Substitutions in a minibinder against Streptococcus YlbF

The target was the regulatory protein YlbF from Streptococcus, or possibly one domain of it: MLIIDDQLLELDDTIEELVTAITQTEQAKTYQVAKIAFDTDESLQEMIADFTLKKTAYEQVADYAAYLPEVKDKKKVLYKLKRQLDLHPKVIAFRQAEVALQELLASVTTALAQAVSPKVFVDTGLPLAPHKAPHKKNGSTIRESDEHDQ

The starting design was a 67-residue minibinder: DSRMKVIKEFYKKLKKLEDLMKRYYIRDKVKDDDGDDDEEAEIVIKILKRLTKRLAKLLIGPPKRDF

Computed backbone of the complex, before any changes:
């Protein structure tokens, strides 16, 4: 396009304004703080690297776990380290911030798609129509324990 | 207070972009109505690419390691 339409310029400016507004939300600010804390914690990054190395090594011998006590012990060490990582405050904070920001960005994507084509809704697991699905896998509140009675 | 002001600005800017996309889409549909959904997808994809590119510049840090 050799000639820029005035509406195209306004569209670009409006995109920039929305981007700025998104970066000022609590979701974006929390994400940036959590990401920096996650990335710059040397002890945490060393623990992640150690876990990755041990996971790779274990996967090469995992089939022998039933026969070799040292392989079973490696599995126990790996699970203990993963639990330490999953419970690390900076890991929890970063994962929570990622989810929150992703939900905000998904809502923006959905709103923009709906503005252009109200009949074509985004069917990515977010029901945009007000009808409830008869299958209630998310609404059944399936927790960490499967749907068996507790 | 300031959290409500930020939320109001976000929805205001989102609404403004929605309205502009509607006007841009309607204008193009009237000019060339071959009745294909590709025009709708092309506009949405263009806007989403631009939005994603700008957000990546502002929010990108080093990639995290999966575990």

All structures here were computed rather than measured, so read every effect on binding as a prediction.

Step 1. Here is what Leu17 to Gln, Pro62 to Arg and Lys64 to Met did to the binder: they sharply lowered predicted affinity. In its first helix, Leu17 had rested against target Thr14, Ile15 and Leu112. In its tail loop, Pro62 had grazed target Lys35, and Lys64 had formed a salt bridge with target Glu98. The variant could not be placed reliably, perhaps because it gave up both a hydrophobic contact and a charge pair. The starting design remained the current lead.

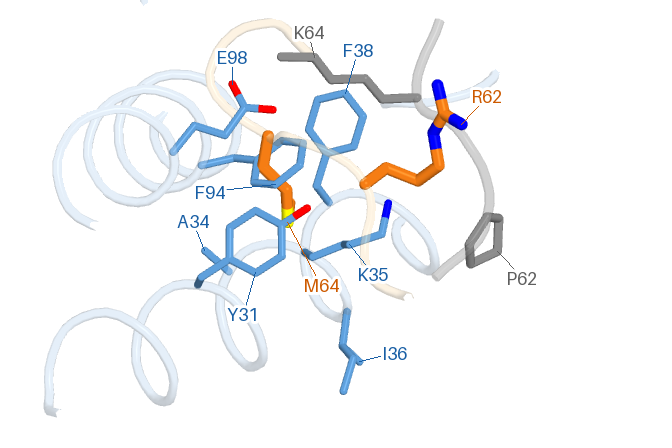
Lys64 to Met and Pro62 to Arg on the earlier pose, with old side chains gray, new ones orange, and target residues, including Lys35 and Glu98, blue. Dashes in these pictures mark polar contacts in a single prediction; only those that persist from model to model count as bonds in the text.

Step 2. A variant with Lys13 to Ala and Leu55 to Ile was built from the current lead. It was predicted to bind about equally well and was not kept. Ala13 still touched target Leu18 but lost Ala21 and the salt bridge to Glu17. In the second helix, position 55 traded target Val19 and Ile22 for Leu105 as the binder shifted. New contacts elsewhere may have offset the losses.

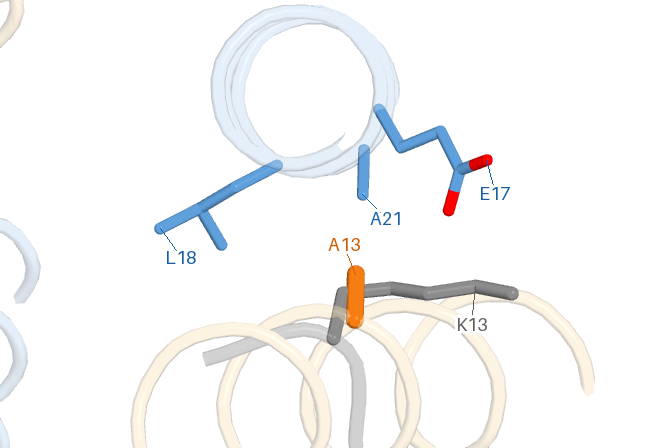
Lys13 to Ala beside target Glu17, Leu18 and Ala21.

Step 3. With Leu51 to Glu and Leu59 to Glu, the modelled interface bound far worse, and both were discarded. Binder Leu51 had hovered over a hydrophobic patch including target Leu18, Val19, Ile22 and Val108, while Leu59 had met target Gln32 and Leu101. No dependable pose emerged. Carboxylates are costly to bury among nonpolar side chains, which plausibly explains the result, though either substitution could have dominated.

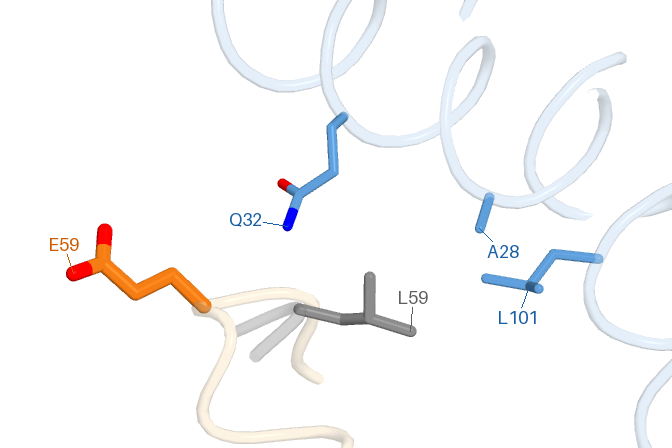
Leu59 to Glu on the earlier pose, with target Ala28, Gln32 and Leu101.

Step 4. The model suggested that Glu9 to Leu with Leu17 to Asn greatly hindered recognition of the target, so the current lead stood. The variant had no well-defined binding position. Binder Glu9 had only brushed target Ala21, making the short, polar asparagine the likelier culprit: it is a poor replacement for leucine beside target Ile15 and Leu112.

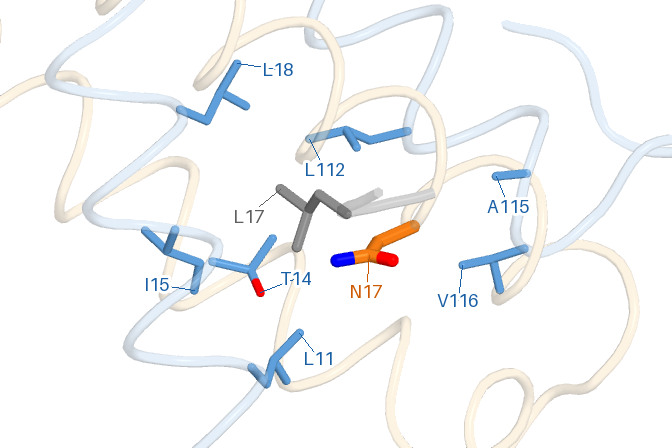
Leu17 to Asn on the earlier pose, with target Thr14, Ile15 and Leu112.

Step 5. Next came Leu17 to Glu, Met21 to Ala and Leu55 to Ile. The predicted call was much weaker binding, with no reliable pose, and none was retained. Binder Leu17 and Met21 had shared target Leu112, with Met21 also covering target Val116. Charging one and truncating the other probably undermined that hydrophobic cluster, whereas Ile55 had been tolerated in step 2.

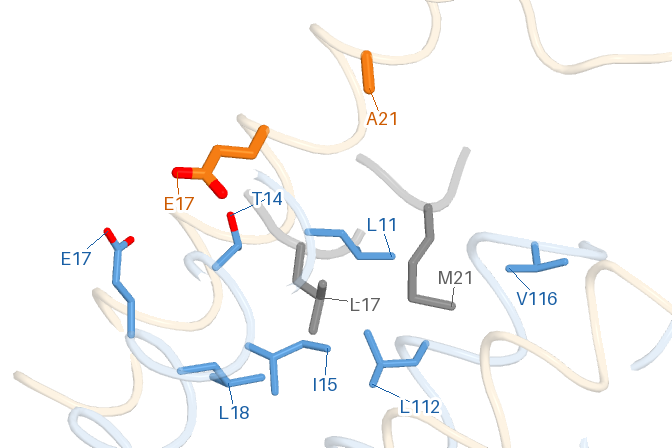
Leu17 to Glu and Met21 to Ala on the earlier pose, with target Ile15, Leu112 and Val116.

Step 6. Together, Ile47 to Val and Leu48 to Ser raised the binder's predicted affinity, and this variant became the current lead. In the second helix, Val47 held on to target Ile15 but not Leu11, and Ser48 only skimmed target Thr109, where leucine had packed. Binder Val44 gained target Ala113, while Arg65 lost target Ile48. Smaller side chains may have let the helix settle better, but the contacts did not clearly explain the gain.

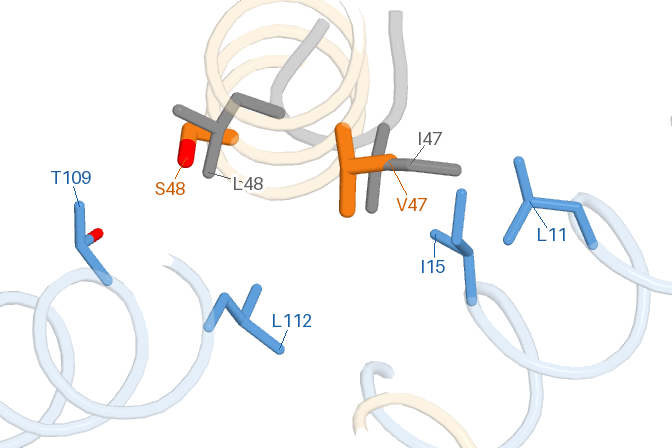
Ile47 to Val and Leu48 to Ser near target Leu11, Ile15, Thr109 and Leu112.

Step 7. Built from that lead, the variant with Glu18 to Gln and Pro62 to Ile was predicted to be neither clearly stronger nor weaker, and was set aside. Gln18 kept the contact with target Ala115 and added packing and a backbone hydrogen bond at Ala111. Ile62, like the proline, scarcely reached the target. A new hydrogen bond may yield little when it merely replaces one to water.

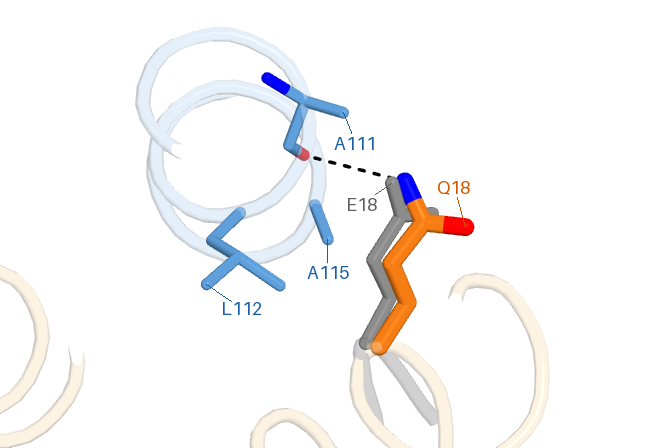
Glu18 to Gln beside target Ala111, Leu112 and Ala115.

Step 8. With Val44 to Ile and Leu55 to Val, the modelled interface bound much as before, leaving the current lead in place. Position 44 still lay against target Ala113 and Val116, and position 55 against target Val19, Ile22 and Leu105. These sites apparently accepted a small change in size between nonpolar side chains.

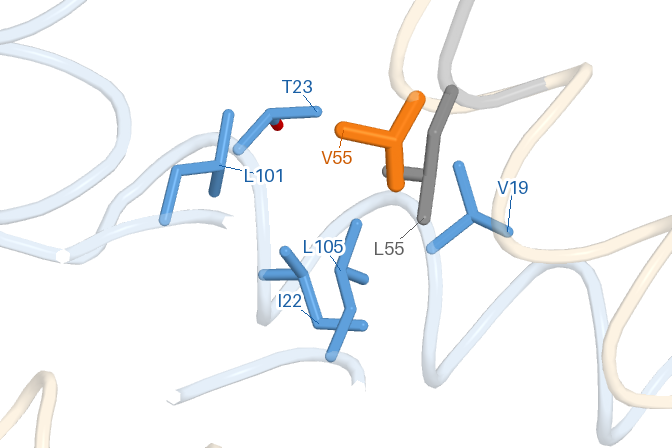
Leu55 to Val among target Val19, Ile22 and Leu105.

Step 9. According to the model, Glu18 to Asp, Arg23 to Gln and Leu55 to Ile severely hindered recognition. No trustworthy complex resulted, and all were dropped. Binder Glu18 had leaned on target Ala115, Arg23 had paired with target Glu10, and Leu55 had covered target Val19, Ile22 and Leu105. Since Ile55 had once been tolerated, the lost charge pair and aspartate's weak preference for helices were plausible causes, though neither was isolated.

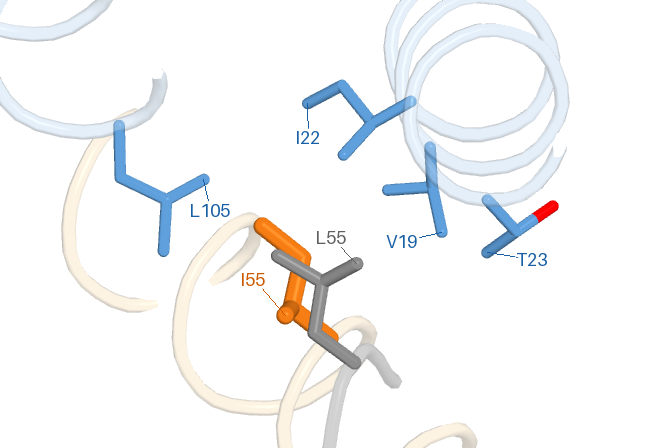
Leu55 to Ile with target Val19, Ile22, Thr23 and Leu105.

Step 10. For Phe10 to Trp, Arg54 to His and Phe67 to Trp, the predicted call was reduced binding, so the current lead was unchanged. Trp10 kept target Leu104 and Val108 but exchanged Leu18 and Ile22 for Ala21 and Thr25. His54 touched target Glu16 without arginine's salt bridge, while Trp67 kept phenylalanine's partners. The pose shifted, and binder Arg23 lost its bridge to target Glu10. Extra bulk at position 10 and the missing charge pairs may each have contributed.

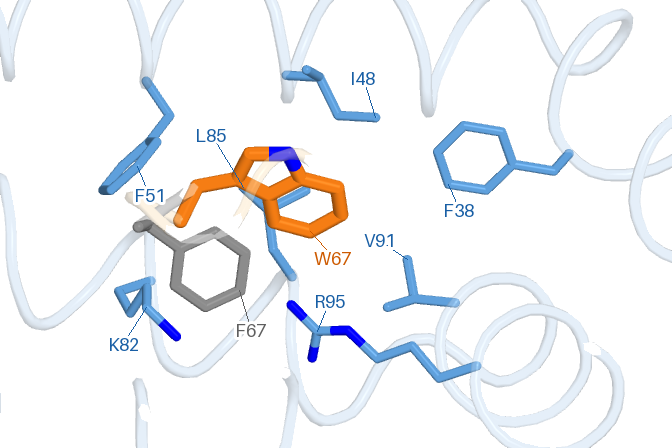
Phe67 to Trp near target Phe38, Phe51 and Val91, with the old binder laid onto the new pose.

Step 11. The joint effect of Arg3 to Lys, Thr52 to Met and Leu55 to Val was to raise predicted affinity, and all three entered the current lead. Lys3 settled against target Glu26, which arginine had hardly reached. Met52 contacted target Leu105, whereas threonine had lacked a steady partner. Val55 kept leucine's contacts, and binder Leu51 gained target Val19. Methionine's longer nonpolar reach was an appealing explanation, but it was never tested alone.

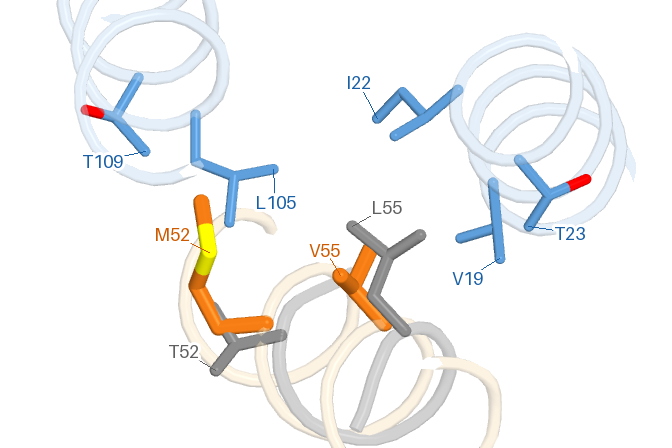
Leu55 to Val and Thr52 to Met near target Val19, Ile22 and Leu105.

Step 12. Lys22 to Arg, Val47 to Arg and Arg65 to Met were built into that lead. The result was a far weaker predicted binder and was rejected. Arg22 added a hydrogen bond to the backbone of target Ala115, but Arg47 found no stable contact where valine had by then met target Leu11 and Ile15. Met65 stayed on target Phe38 and Phe94 without the salt bridge to Glu98. Binder Arg50 and Leu51 also lost packing, hinting that a long, charged residue at 47 disturbed the second helix.

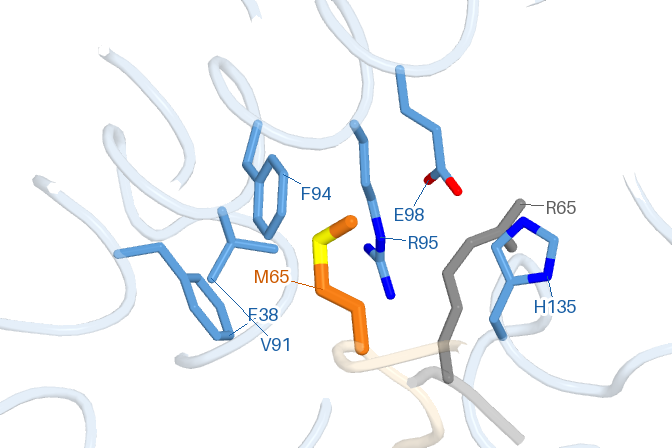
Arg65 to Met near target Phe38, Phe94 and Glu98, with the old binder laid onto the new pose.

Step 13. With Arg50 to Thr, Arg65 to Asp and Phe67 to Gln, the computed interface bound about the same, and the variant was not adopted. Thr50 gave up the salt bridge to target Asp12, and Asp65 the one to target Glu98. Gln67 left the hydrophobic pocket formed by target Phe38, Ile48, Phe51, Leu85 and Val91. That so much could go with so little effect suggested that these contacts contributed less than their appearance implied.

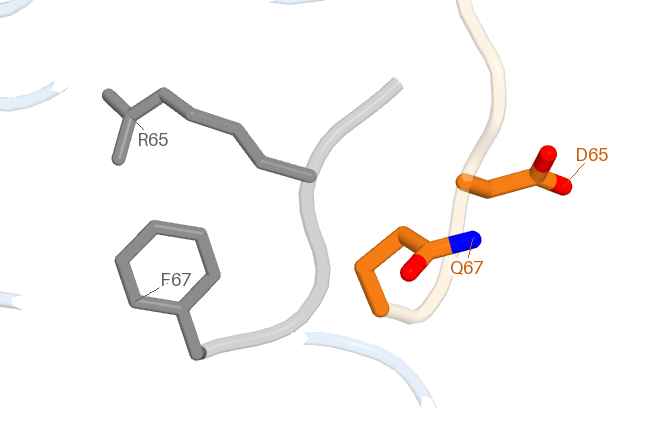
Phe67 to Gln and Arg65 to Asp, with the old binder laid onto the new pose and no target residue near enough to draw.

Step 14. The model indicated that Tyr24 to Glu with Leu59 to Val strongly hindered recognition, and neither was carried forward. Binder Tyr24 had covered target Gln7 and Leu11, and Leu59 had nestled among target Thr23, Ala28, Tyr31 and Gln32. The variant's placement was uncertain. Glutamate may have been repelled by this acidic stretch of the target, or valine may have been too short for its site.

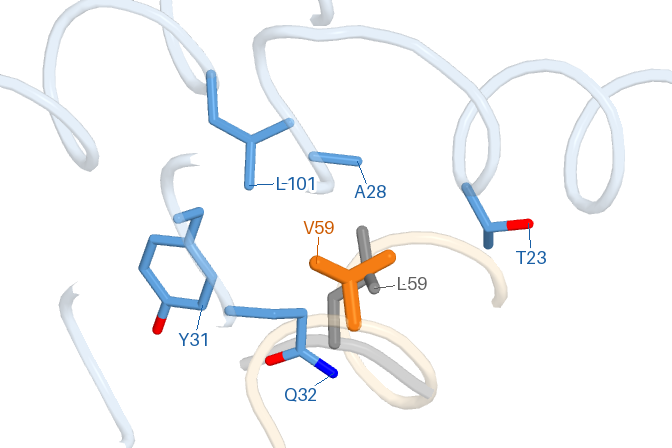
Leu59 to Val on the earlier pose, with target Thr23, Ala28, Tyr31 and Gln32.

Step 15. Leu51 to Phe and Leu59 to Ile followed. The predicted call was enhanced binding, making this the current lead. Binder Leu51 had touched target Ile15, Leu18 and Val19; phenylalanine kept the latter two and extended to Ile22, Leu105, Val108 and Thr109. Ile59 lay against target Ile22 and Thr23 and made a backbone hydrogen bond with Gln32. The ring probably filled the groove between the target's helices more completely, although Ile59 may share the credit.

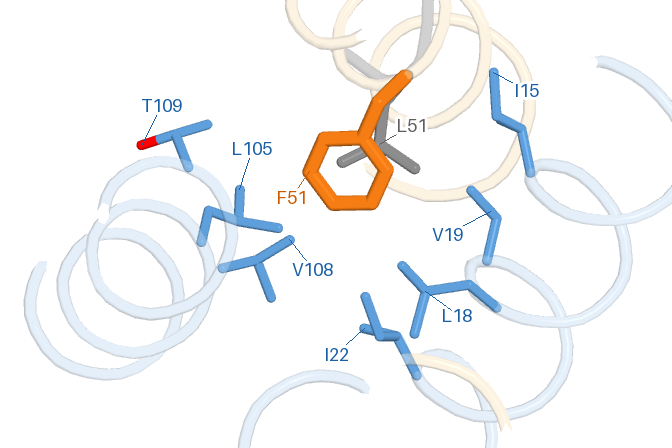
Leu51 to Phe among target Leu18, Val19, Ile22, Leu105 and Val108.

Step 16. Leu17 to Asn with Lys22 to Tyr steeply lowered predicted affinity, so neither was kept. Binder Leu17 had fitted against target Thr14, Ile15 and Leu112, and Lys22 against target Ala115. The variant gave no convincing pose, as with every polar replacement of Leu17. That pattern pointed to the leucine, though it was never changed alone.

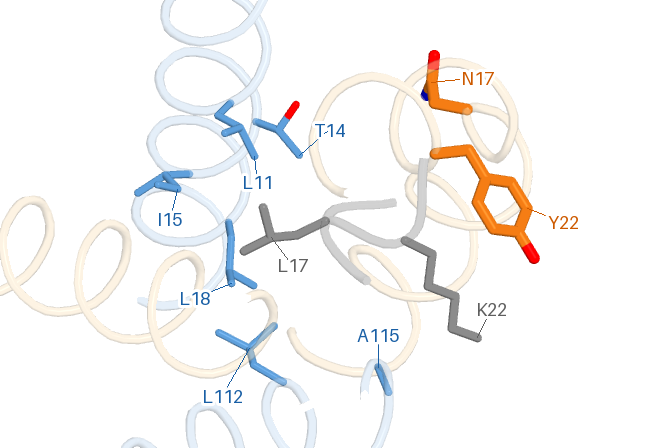
Leu17 to Asn and Lys22 to Tyr on the earlier pose, with target Ile15, Leu112 and Ala115.

The best design was the lead from step 15, predicted to bind far better than the start. It carried Arg3 to Lys, Ile47 to Val, Leu48 to Ser, Leu51 to Phe, Thr52 to Met, Leu55 to Val and Leu59 to Ile: DSKMKVIKEFYKKLKKLEDLMKRYYIRDKVKDDDGDDDEEAEIVIKVSKRFMKRVAKLIIGPPKRDF

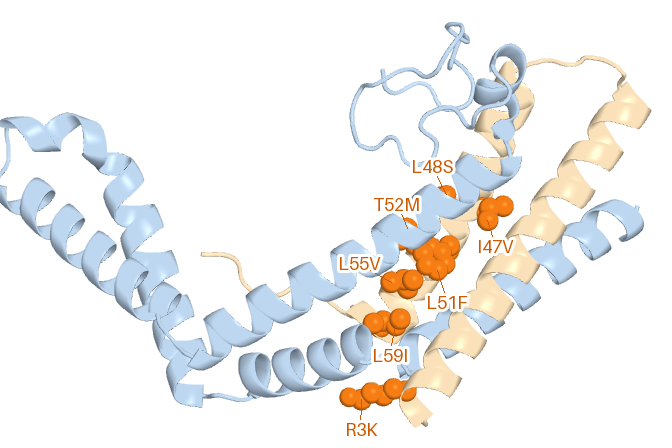
The final complex, with the target pale blue, the binder pale orange and side chains that differ from the start as orange spheres.

Overall, the predictions favored nonpolar coverage of the target's helical surface from Leu11 to Ile22 and from Leu104 to Val116. On the binder's first helix, that meant Phe10, Leu14, Met21 and especially Leu17. On the second, it meant compact side chains at 47 and 48, an aromatic ring at 51, and aliphatic ones at 44, 55 and 59, preferably leucine or isoleucine at 59. Met52 accompanied a gain, although its contact with target Leu105 was not evident in the final complex.

The models also favored keeping binder Arg23 and Arg54 opposite target Glu10 and Glu16, while binder Lys13, Arg50, Arg65 and Phe67 appeared more dispensable. They disfavored variants with polar residues at 17, charges at 47, 51 or 59, glutamate at 24 or tryptophan at 10. Because substitutions always came in groups, each of these preferences remains an inference.